Fitting a small helical binder to a TusA family protein

A lone cysteine sits in a loop, just ahead of a proline and a helix bearing both greasy and charged side chains. It marks the binding site on our target, a sulfurtransferase of the TusA family.

The target sequence is: MNRTQEASILRHDKPGERPDVTLDLRGVKCPMTFVRVKLALDKMNPDQHLEVLLDSGEAMHNVPRSIKEEGHRILKVEKSFGNSFSLLIQRNGEA

The starting design, an 87-residue minibinder, is: SPEDEAIYQKIKGQFETLVRTLREDLAQLRREGASLAERLRYARVAKEAIVVLARRIPSPRLRRELLEAAERVYREIVREEIRLAAQ

Folding the sequences together gives this model.
């Protein structure tokens, strides 16, 4: 279990958009970005929200595509600090 | 075709990187005291990610080749994790 504690404490200065889980994958190389997202979603309940922080570039092409291919929903994409991006993902309803 | 082979070689490289990282991450999980169940879950999720990558290979033959290699590696990893838990 190599998901760090920092993913769960990144930020919560936006009331009303607090995700159930936050995962910071800046600095993580593909394809491990996708693996880490899948691990987090696998532990979550259906319909819960995951926020993922990603670097621009290859991860922003591959992670959203892979998430949609597995039936999860991307609810929001926002540009974040330092040319990174924040994805808000809703885990699909499958148990 | 040359295009199909290039796509395959890129995805094979990603697979090889994933396997190396998976073995390293499992070793770290063992050092952190993660249970066998947690480690096997990680391995399963990693294999699922390989299947997603393999779907992107256009050639059915090359796709099958990668999937067979992935299954073989996965079984080896699971067997080793179980063996280490029995120590």
């Amino acid at each position: 279990m190599n998901r760090t504690q920092e993913a769960s404490i990144l930020r919560h200065d936006k009331p009303g958009e607090r995700p159930d889980v936050t995962l910071d994958l800046r600095g993580v190389k593909c394809p491990m970005t996708f693996v880490r997202v899948k691990l987090a979603l696998d532990k979550m309940n259906p319909d819960q929200h995951l926020e993922v922080l990603l670097d621009s570039g290859e991860a922003m092409h591959n992670v959203p595509r892979s998430i949609k291919e597995e039936g999860h929903r991307i609810l929001k994409v926002e540009k974040s600090f330092g040319n990174s991006f924040s994805l808000l993902i809703q885990r699909n309803g499958e148990a | 075709s040359p295009e199909d082979e290039a796509i395959y070689q890129k995805i094979k490289g990603q697979f090889e990187t994933l396997v190396r990282t998976l073995r390293e991450d499992l070793a770290q999980l063992r050092r952190e005291g993660a249970s066998l169940a947690e480690r096997l879950r990680y391995a399963r999720v990693a294999k699922e990610a390989i299947v997603v990558l393999a779907r992107r290979i256009p050639s059915p033959r090359l796709r099958r080749e990668l999937l067979e290699a992935a299954e073989r590696v996965y079984r080896e990893i699971v067997r080793e994790e179980i063996r280490l838990a029995a120590q």

The binder meets the target with its first two helices. Each step makes one change to the working design, the best version so far, and is compared with it. All structures and outcomes here are computed, with no experiment behind them.

Is A46->W a predicted gain, loss or neither, given that this alanine on the binder's second helix only grazes target V35? A loss. No reliable bound arrangement emerges, perhaps because tryptophan is too bulky for the space.

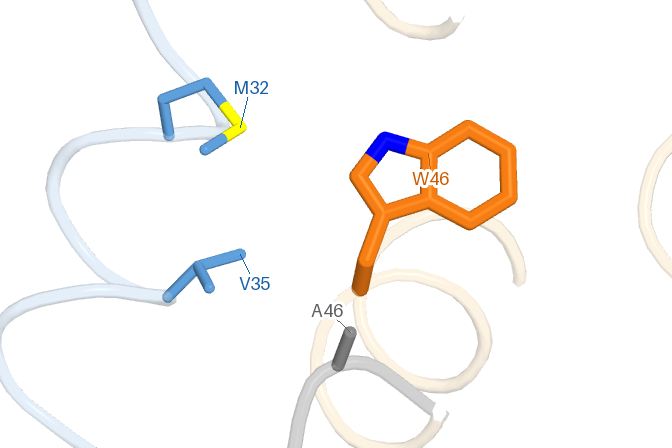
A46->W beside target M32 and V35, with the old side chain gray, the new one orange and target residues blue. Throughout, dashed lines are the polar contacts of just the one model drawn; the description keeps to bonds found in a majority of the models.

Does A46->K, at the same spot by target V35, tighten or loosen the modelled complex? It loosens it greatly. Again the binder cannot be placed with confidence, and burying a charge beside a greasy patch is a likely cause.

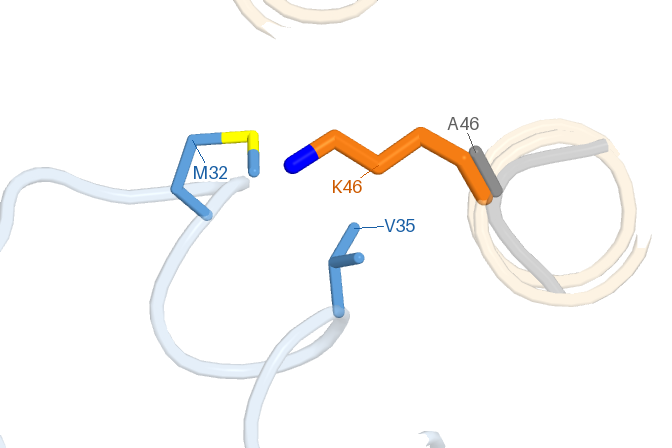
A46->K laid onto the earlier pose, with target M32 and V35.

If the binder carried A46->V next to target V35, would its predicted binding get stronger? Yes, and V46 joins the working design. Contact with V35 stays light, and binder D25 loses its salt bridge to target R36, so the contacts do not explain the gain. A modest nonpolar side chain may simply fill the space better.

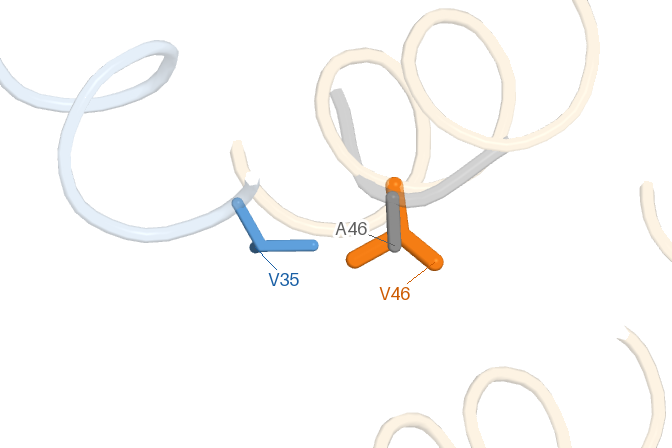
A46->V beside target V35.

After L53->A, which shortens a second-helix leucine that brushes target P31, how well is the binder expected to bind? Far less well. It has no dependable placement, suggesting that the leucine supports the interface or the binder's fold more than its light contact implies.

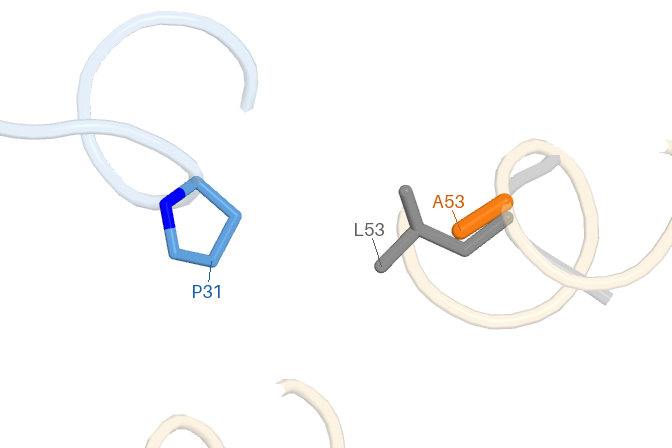
L53->A laid onto the earlier pose, with target P31.

Binder R44, on the second helix, forms a salt bridge with target D42. How does R44->E fare in the prediction? Far worse. Glutamate finds no lasting partner, and binder R41 and V45 lose some packing. An acid is probably unwelcome so near the target's aspartate.

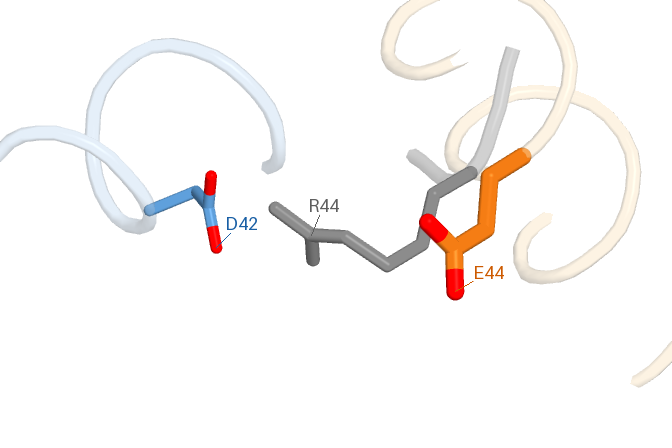
R44->E beside target D42.

Is R44->Y, an uncharged replacement for that partner of target D42, a computed gain or loss? A large loss. Tyrosine also makes no steady contact, and the same neighboring packing disappears. Repulsion cannot explain both results, so arginine seems to help hold this end of the interface.

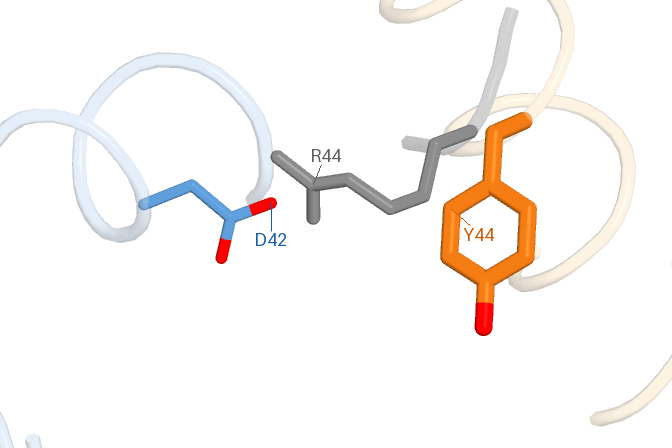
R44->Y beside target D42.

On the binder's first helix, Q14 rests against target P31. Does Q14->K tighten or loosen the modelled complex? Neither to speak of, so Q14 stays. Lysine trades the proline contact for a salt bridge to target E58, apparently an even exchange.

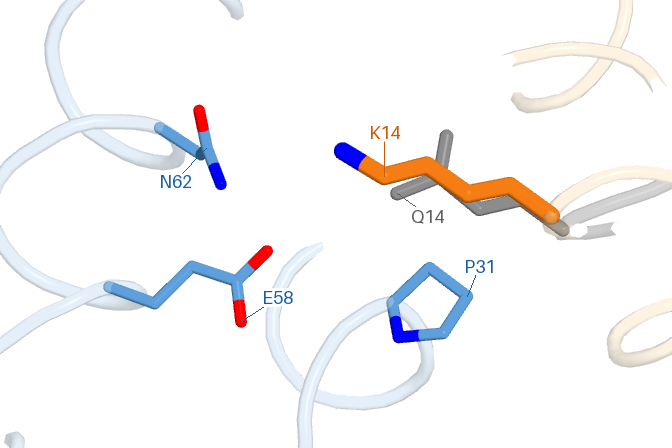
Q14->K with target P31, E58 and N62.

Binder A49, on the second helix, lies against target F34. Would A49->L strengthen predicted binding? No, it would weaken it. Leucine reaches target P31, F34 and N62, but the binder shifts and its T21 and Y42 switch partners. The extra bulk probably pushes it out of a better fit.

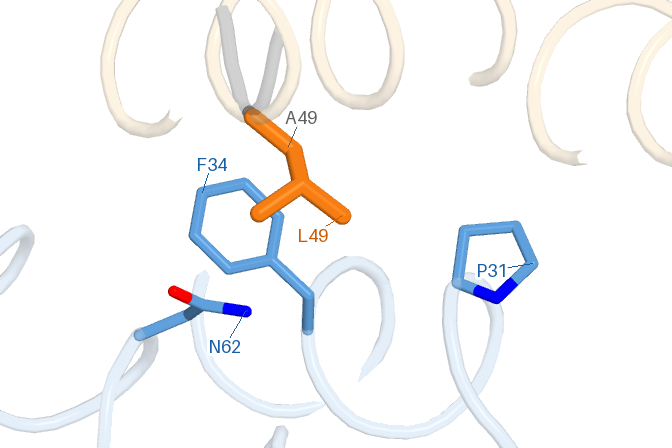
A49->L with target P31, F34 and N62, the old binder laid onto the new pose.

After L18->R, replacing a first-helix leucine that touches target P31, how well is the binder expected to bind? Much less well. No convincing complex forms, plausibly because a long, charged side chain suits this nonpolar surface poorly.

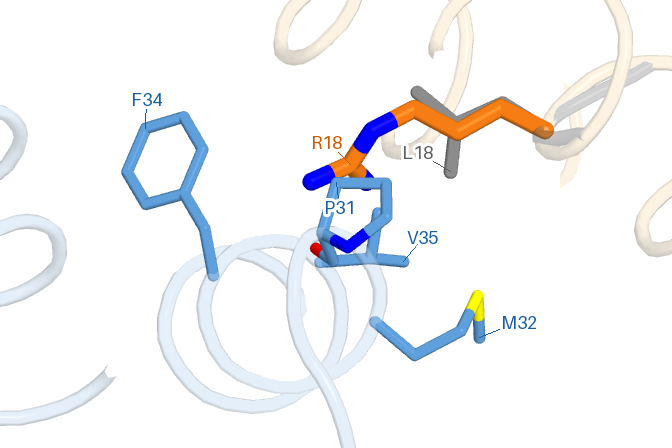
L18->R laid onto the earlier pose, with target P31, M32, F34 and V35.

How does A49->S, adding a hydroxyl to the alanine against target F34, fare in the model? Worse. Serine keeps that contact, so the cost may lie in hiding a polar group from water, or in serine's weaker preference for helices.

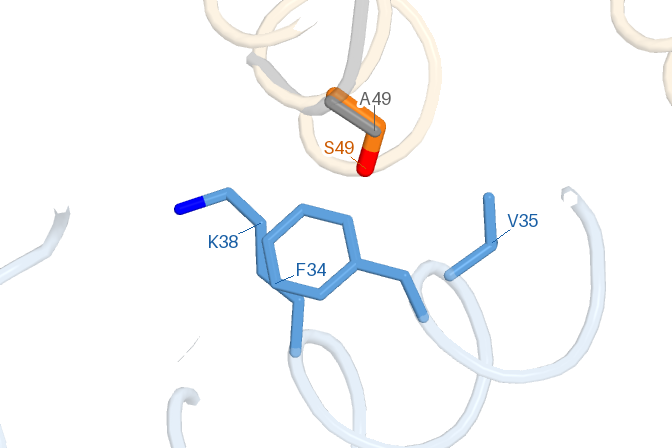
A49->S with target F34, V35 and K38.

Is Q14->G, removing the side chain that leans on target P31, a predicted gain or loss? A loss. Glycine hardly reaches the proline, and binder R41 loses contact with target L39. Thinner packing and a floppier helix could both contribute.

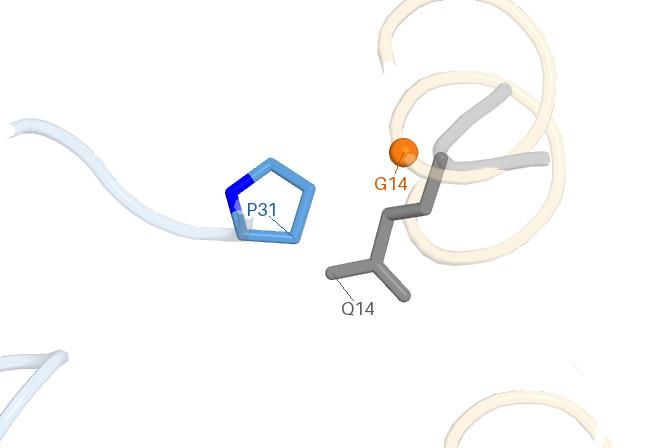
Q14->G beside target P31.

Does Q14->W, in place of the same glutamine on target P31, tighten or loosen the modelled complex? It tightens it greatly, and W14 enters the working design. Tryptophan covers target C30, P31, E58 and N62, while binder T17, A49 and L53 pick up contacts with target P31, K38 and F34, respectively. The broad ring seems to seat the binder more snugly, outweighing a lost salt bridge between binder R56 and target E69.

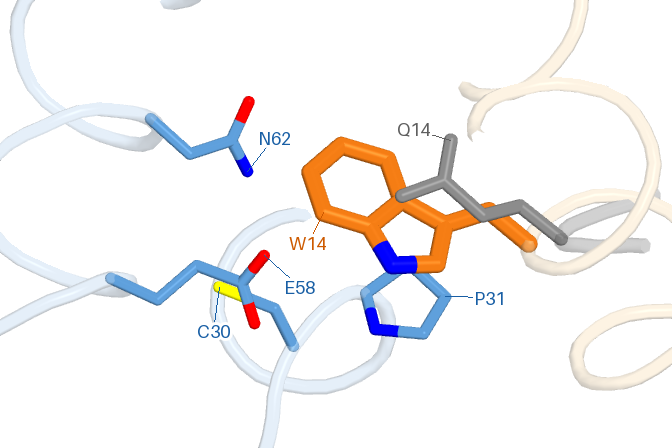
Q14->W with target C30, P31, E58 and N62.

One helical turn away, binder K10 pairs with target E58. Would K10->L make predicted binding stronger? No, weaker. Leucine holds no steady contact, and a new hydrogen bond from binder R41 to the backbone of target D42 apparently cannot make up for the missing charge pair.

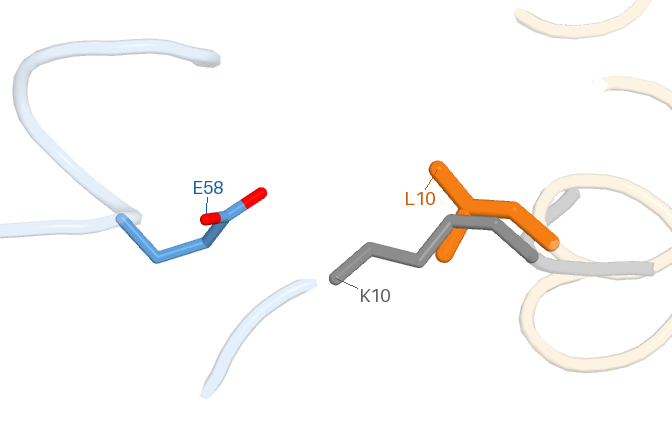
K10->L beside target E58.

Binder L18 now touches both P31 and V35 on the target. After L18->I, how well is the design expected to bind? Better than before, so I18 is carried forward. Isoleucine keeps both partners, and binder V46 gains contact with target L39, although binder R44 loses its salt bridge to target D42. The different branching may let the nonpolar surfaces settle together more closely.

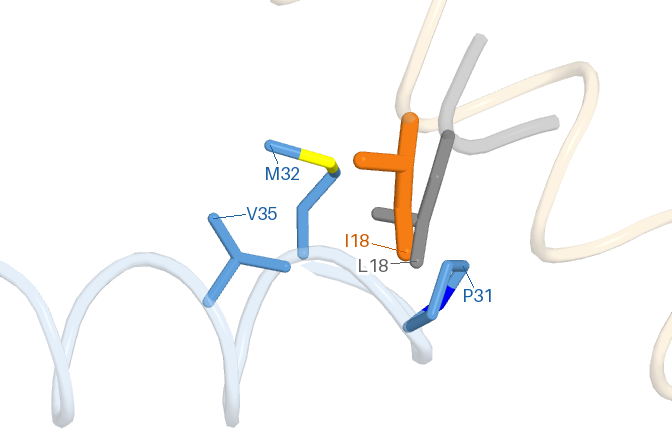
L18->I with target P31, M32 and V35.

How does T21->Q fare in the prediction, at a first-helix position that sits against target M32? About equally, and the working design keeps T21. Glutamine touches the same methionine, which suggests some latitude here.

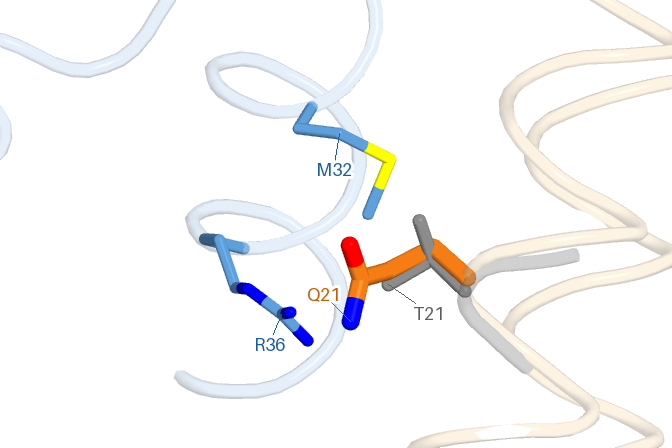
T21->Q with target M32 and R36.

Binder A49 now nestles among target F34, V35 and K38. Is A49->V a computed gain or loss? A large loss. Valine keeps all three neighbors and binder R44 regains its salt bridge, but binder V46 comes away from target V35 and L39, and binder L53 from target F34. Even a little added bulk seems to prop the surfaces apart.

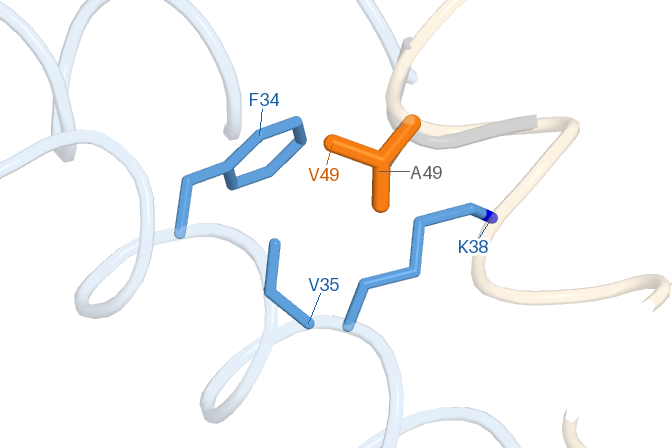
A49->V with target F34, V35 and K38.

On the second helix, binder V45 lies across target K38, L39 and D42. Does V45->R tighten or loosen the modelled complex? It loosens it sharply. Arginine touches target L39 and K43, while the salt bridges from binder R41 to target D42 and from binder E48 to target K38 both vanish. E48 also ends up near the like-charged target D42. The long, positive side chain probably upsets a well-matched set of charges.

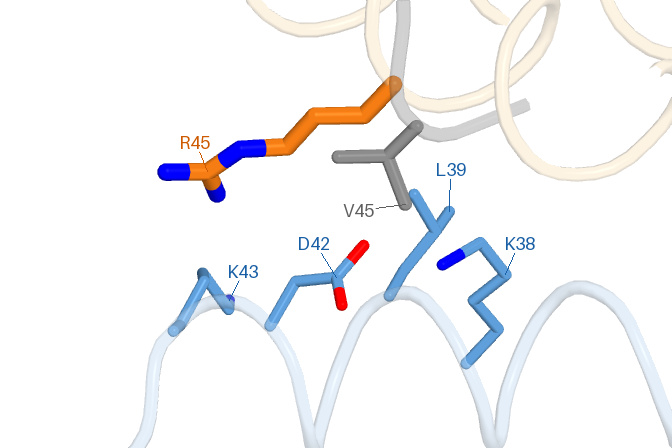
V45->R with target K38, L39, D42 and K43.

The best design overall carries Q14->W + L18->I + A46->V. It is predicted to bind far better than the start, with a confidently modelled interface.

Its sequence is: SPEDEAIYQKIKGWFETIVRTLREDLAQLRREGASLAERLRYARVVKEAIVVLARRIPSPRLRRELLEAAERVYREIVREEIRLAAQ

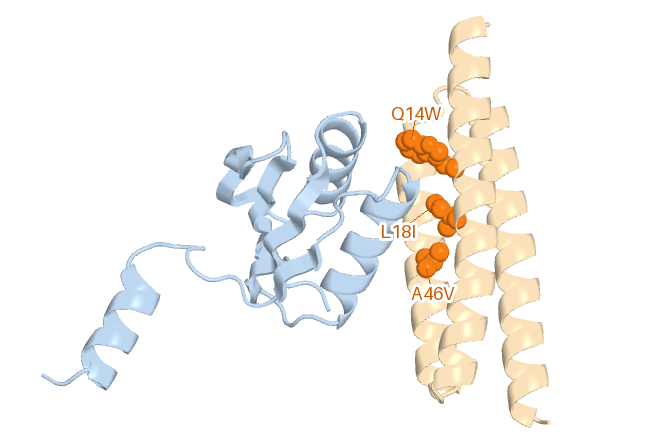
The whole final complex, with the target pale blue, the binder pale orange and side chains that differ from the start as orange spheres.

So what does this target want? The predictions favor close nonpolar packing over its P31, F34, V35 and L39. On the binder's first helix, that means a broad tryptophan at 14, reaching the target's cysteine and proline, and isoleucine at 18, with either threonine or glutamine at 21 against target M32. On the second helix, it means compact valines at 45 and 46, leucine at 53, and a small alanine at 49, where leucine, valine and serine all do worse.

Around that core, the predictions favor complementary charges: binder K10 with target E58, binder D25 with target R36, binder R41 with target D42, and binder E48 with target K38. They also prefer arginine to glutamate or tyrosine at binder position 44, although its salt bridge comes and goes. What they disfavor in the binder is a long, positive side chain at 18, 45 or 46, too much bulk at 46 or 49, and cutting back the side chains at 14 or 53.